# Editing a minibinder against a protein-tyrosine-phosphatase

The surface covered by the binder consisted mostly of loops, which presented aromatic side chains, a methionine and small residues that left the backbone accessible, with a lysine-bearing helix alongside. It belonged to a protein-tyrosine-phosphatase from unclassified Elusimicrobiota, and the sequence may represent only one domain of that protein.

Target sequence: MSFARRVLFVCTGNVCRSAMAEQLLRRLAAVRGLGLETRSCGTAAESYFEVPPVVSRLLASRGVPPFAHTARLVTRESLRWADLVLAMTAAHVEHLVEKYPEFGDKVRLLREQAGFGEQDVADPMGRPDEAFAACLSSIEESIEALIRNGFMPPAPEMR

Starting minibinder, 86 residues long: MTKKEEYEEELDEVKEMYEEIKEELSKFDDEETEEILKEFKEKFEDKMKKAKKAIKNGDNDAFLRAYFAMEYLLQDYKDKLKRRLQ

Every structure and outcome described here was predicted by a model, and none was measured.

At the start, the binder's helix 3 presented D61, R65, F68, Y72 and Q75 to the target, while helix 2 contributed K43 and K47. Each step made one edit to the template, meaning the best design so far, and was judged against it.

## Helix 3 and the target's loops

In step 1, the predicted affinity of the Y72I variant declined. The binder's Y72 had rested against target F49 and M125 and formed a hydrogen bond to the backbone of target E50. Isoleucine, shorter and without a hydroxyl, kept only F49. The binder also shifted, trading its salt bridge from K47 to target E46 for one from K3 to target E98, so the cost may not have been purely local.

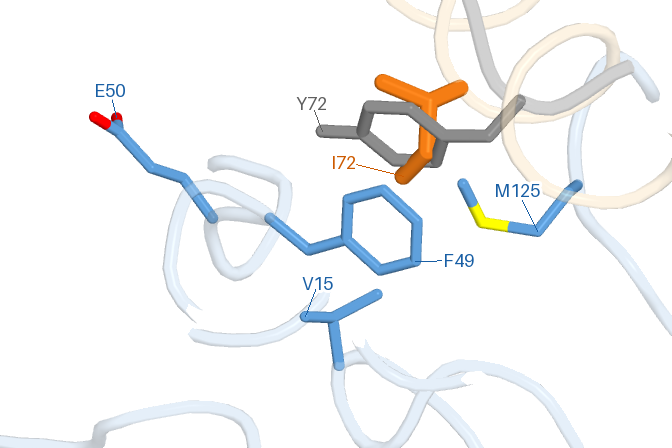
Y72I, with the old side chain in gray, the new one in orange, and target V15, F49, E50 and M125 in blue. Dashes in these pictures mark polar contacts in a single prediction; the description keeps to bonds found in a majority of the models.

Relative to the template, R65V in step 2 greatly weakened the predicted association. The binder's R65 had leaned on target A44, close to the similarly charged target K99. Removing that repulsion might have looked attractive, but with valine the binder could not be placed reliably. Perhaps the short, branched side chain lacked the reach or suited the helix poorly.

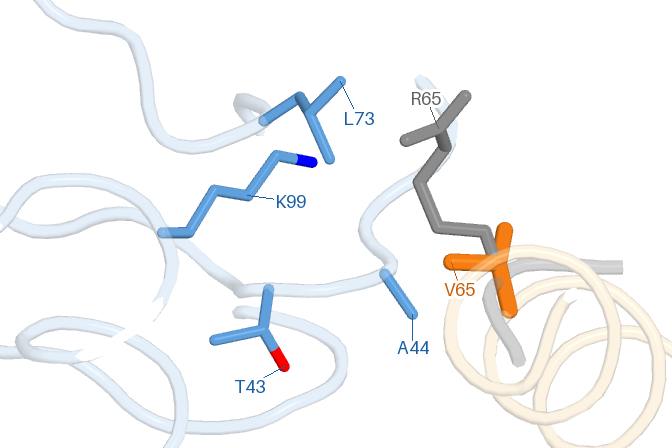
R65V, shown with target T43, A44, L73 and K99.

Under R65Y, in step 3, predicted binding was much worse. A large ring replaced the arginine beside target A44, and again no dependable arrangement emerged. Together, the two substitutions suggested that bulk alone could not replace arginine's flexible chain or its charge.

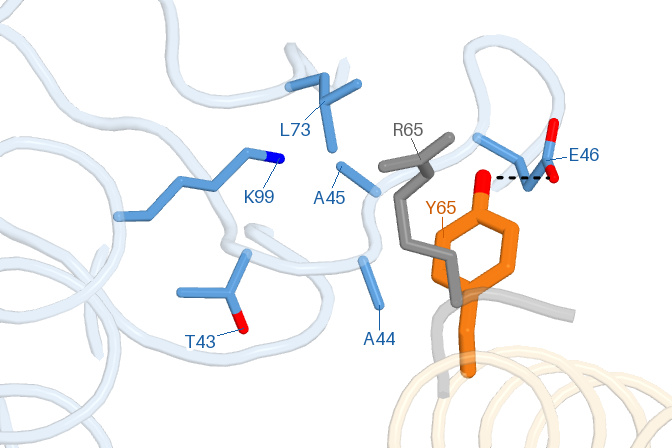
R65Y, shown with target T43, A44, A45, E46, L73 and K99.

With Y72F, in step 4, the binder's modelled hold loosened. Phenylalanine touched target Y48, F49, E50 and M125, but had no hydroxyl to offer the E50 backbone. The binder moved, gaining a salt bridge from its E13 to target R127 while losing the one to target E46 and the contact of its R65 with target A44. Ring packing apparently could not make up for the hydrogen bond.

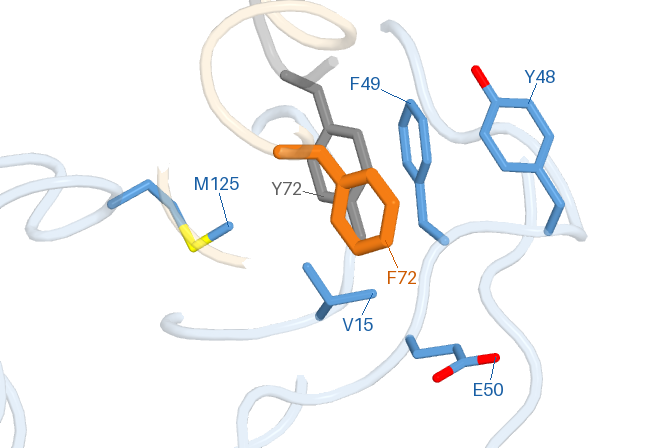
Y72F, shown with target V15, Y48, F49, E50 and M125.

The short version for F68L, step 5, was likely much worse binding. The binder's F68 had nestled among target T12, G13, A44 and F49, whereas the leucine variant found no convincing position on the target. A flat ring probably covered these small loop residues better than a branched side chain could.

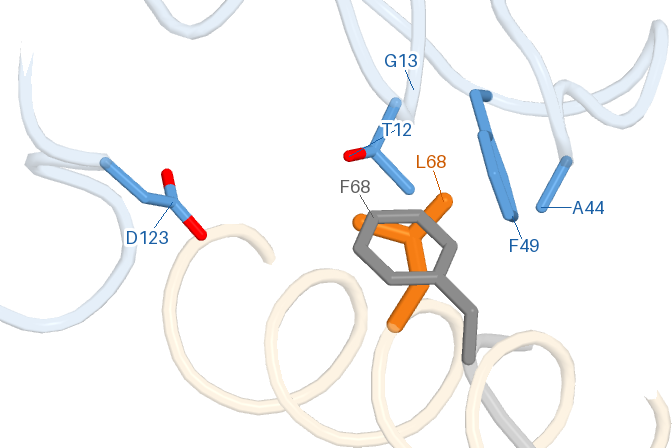
F68L, shown with target T12, G13, A44, F49 and D123.

Step 6 assessed Q75S, and the binder was predicted to perform like the template. Glutamine had lain against target M125 and G126, which serine only grazed. That suggested the glutamine contributed little overall. The starting design remained the template.

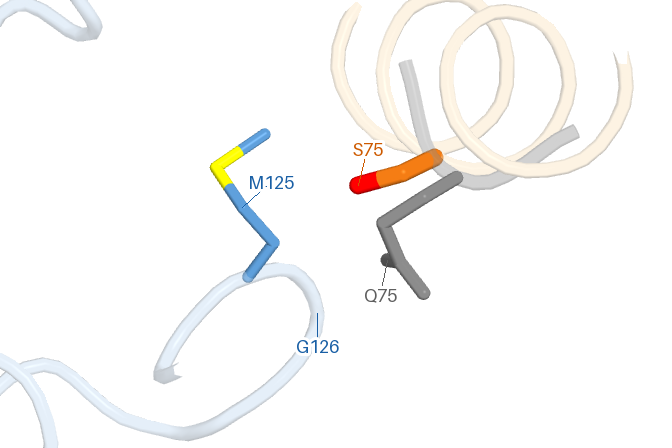
Q75S, shown with target M125 and G126.

## Helices 2 and 1 of the binder

For the K43Y variant in step 7, computed affinity declined sharply. The binder's K43 had rested on target Y48, the kind of contact a lysine's long carbon chain can make with a ring. Tyrosine might have been too bulky or rigid there, but the variant's placement was too uncertain to establish a cause.

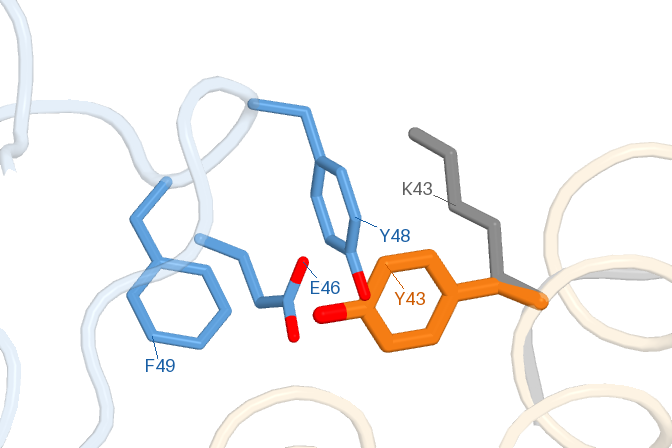
K43Y, with the variant overlaid on the earlier design's pose, beside target E46, Y48 and F49.

Compared with the template, K15N in step 8 strengthened the predicted association. This position lay on the binder's helix 1, where neither lysine nor asparagine made a lasting contact with the target, so the contacts did not explain the gain. The K15N design became the template.

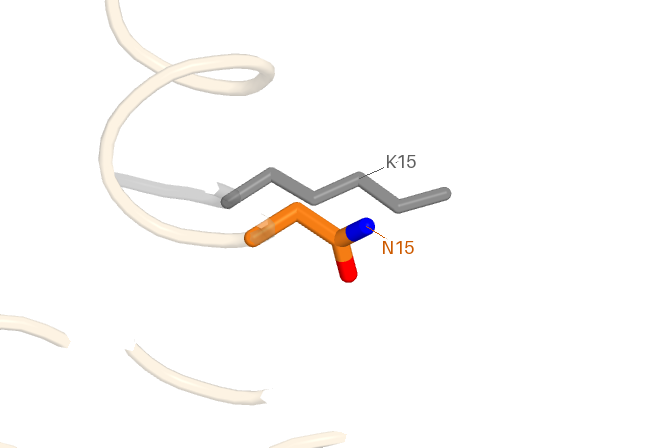
K15N, with no target residue near enough to be drawn.

## Helix 3 between target M125 and K99

Under Q75V, in step 9, predicted binding was better. In the current template, the binder's Q75 touched only target G126. Valine lay against both M125 and G126, and the binder's F68 also reached M125. Since serine had made little difference, the benefit plausibly came from nonpolar surface beside the methionine more than from smaller size. Q75V joined K15N in the template.

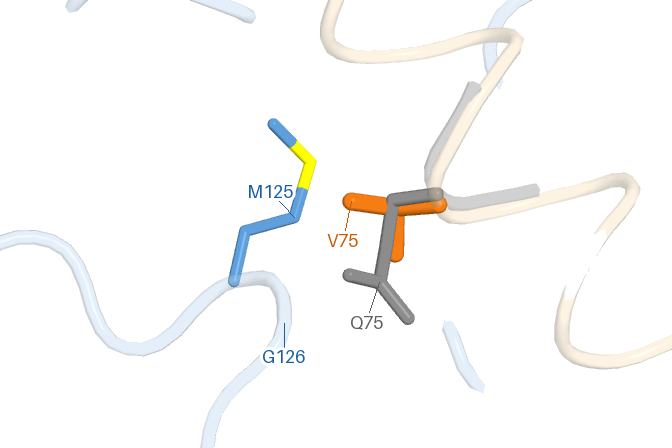
Q75V, shown with target M125 and G126.

With D61E, in step 10, the modelled hold was essentially unchanged. The binder's D61 had formed a salt bridge with target K99. The longer glutamate preserved it and added packing against target H95 and K99, to no evident advantage. The template kept its aspartate.

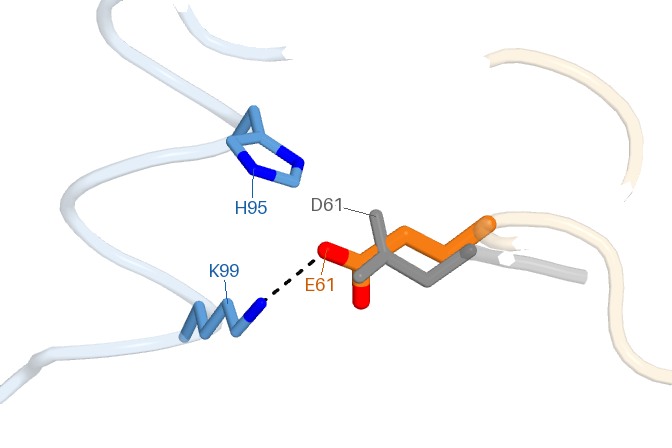
D61E, shown with target H95 and K99.

For Y72F, tried on the updated template in step 11, the verdict was likely much worse binding. The ring still met target F49 and M125 and now touched target V15, but the hydrogen bond to the backbone of target E50 was gone. Losses on two different templates strengthened the inference that the hydroxyl mattered.

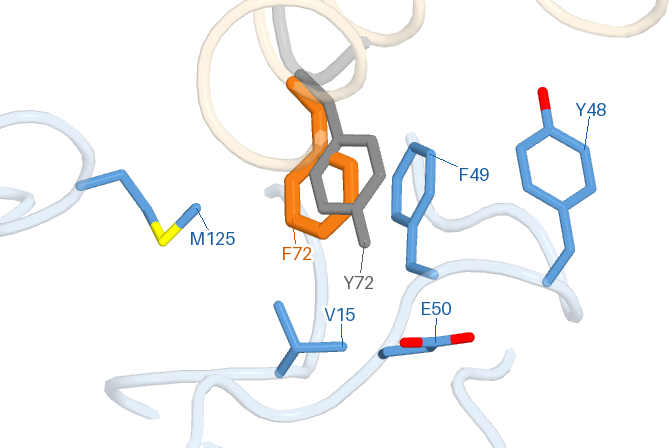
Y72F, shown with target V15, Y48, F49, E50 and M125.

Step 12 assessed F68Y, which was predicted to perform about as well as the template. Tyrosine met the same target residues as phenylalanine: T12, G13, A44, F49 and M125. The site seemed to accommodate a hydroxyl without rewarding it, and the binder's F68 stayed.

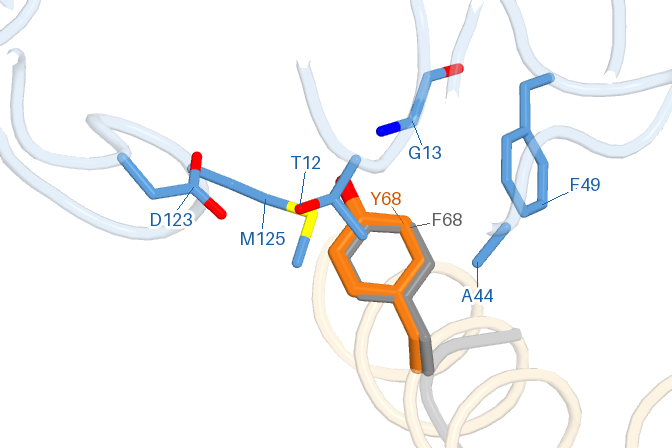
F68Y, shown with target T12, G13, A44, F49, D123 and M125.

In step 13, the expected affinity of the D61Q variant declined. The salt bridge to target K99 disappeared, and glutamine merely brushed target H95 and K99. Because the similarly sized glutamate had been tolerated, the missing negative charge was the likely cause.

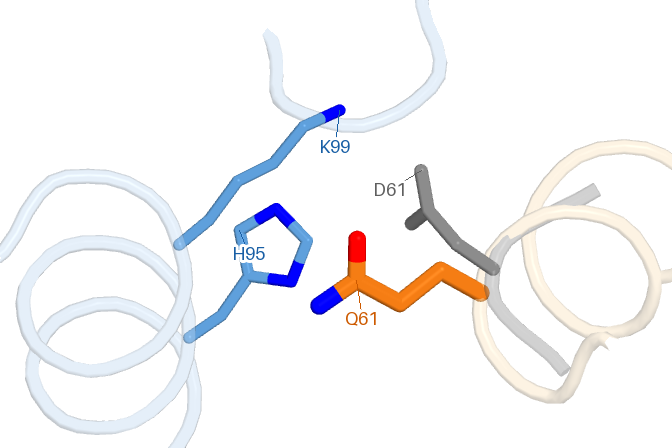
D61Q, shown with target H95 and K99.

Relative to the template, F68L in step 14 greatly weakened the predicted association. Leucine kept target T12 and A44 but lost G13, F49 and M125. The binder's Y72, one helical turn away, picked up target G13 and lost its hydrogen bond to target E50. The ring at position 68 may therefore have both filled its own site and helped position its neighbour.

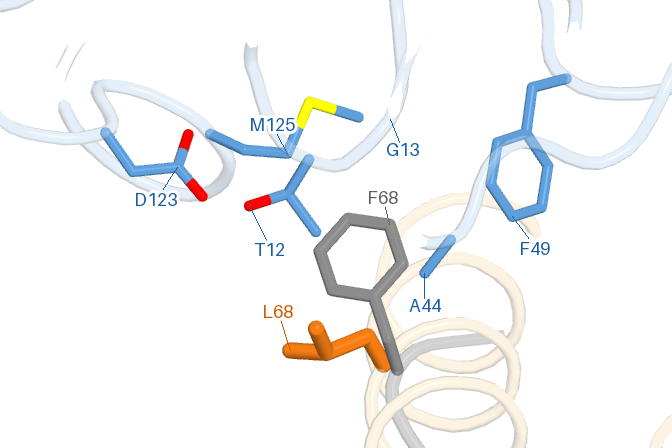
F68L, shown with target T12, G13, A44, F49, D123 and M125.

## Helix 2 beside target E46 and Y48

With K47E, in step 15, the binder's modelled hold tightened. Its K47 had packed against target E46 and formed a salt bridge with it. Glutamate gave this up and brought a like charge near E46, but it hydrogen-bonded to target Y48, which also gained a contact with the binder's L73. Exposed salt bridges are often worth little, so closer engagement of Y48 may have outweighed the electrostatic cost. The edit was kept.

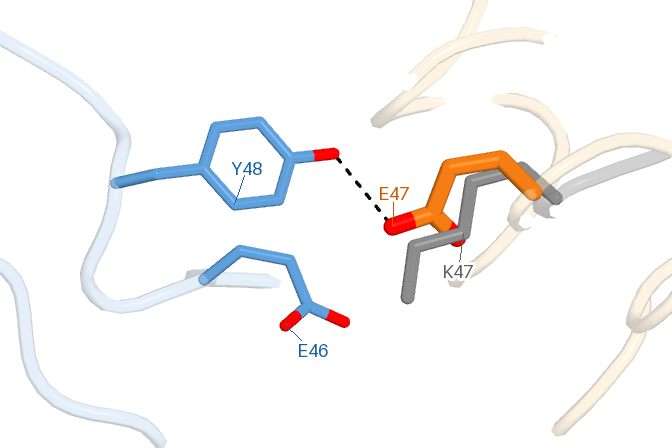
K47E, shown with target E46 and Y48.

## The whole interface

The best design overall carried K15N, K47E and Q75V. Its predicted binding was far better than that of the starting design, and its interface was modelled with confidence.

Final sequence: MTKKEEYEEELDEVNEMYEEIKEELSKFDDEETEEILKEFKEKFEDEMKKAKKAIKNGDNDAFLRAYFAMEYLLVDYKDKLKRRLQ

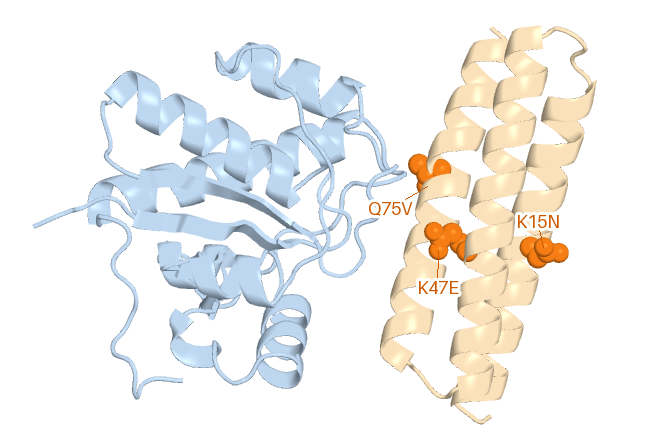
The final complex, with the target in pale blue, the binder in pale orange, and side chains that differ from the start as orange spheres.

The predictions favored a binder anchored by two aromatic residues on helix 3. Position 68 needed a ring, either phenylalanine or tyrosine, against target T12, G13, A44, F49 and M125. Position 72 did best as tyrosine, probably for its hydrogen bond to the backbone of target E50. Around them, the predictions favored an acidic side chain at 61 facing target K99, arginine at 65 against target A44, and a compact nonpolar valine at 75 beside target M125. On helix 2, they favored lysine at 43 and glutamate at 47, both engaging target Y48. Asparagine at binder position 15 helped for no visible reason.

The binder changes they argued against were leucine at 68, removal of the hydroxyl at 72, neutral glutamine at 61, valine or tyrosine at 65, and tyrosine at 43.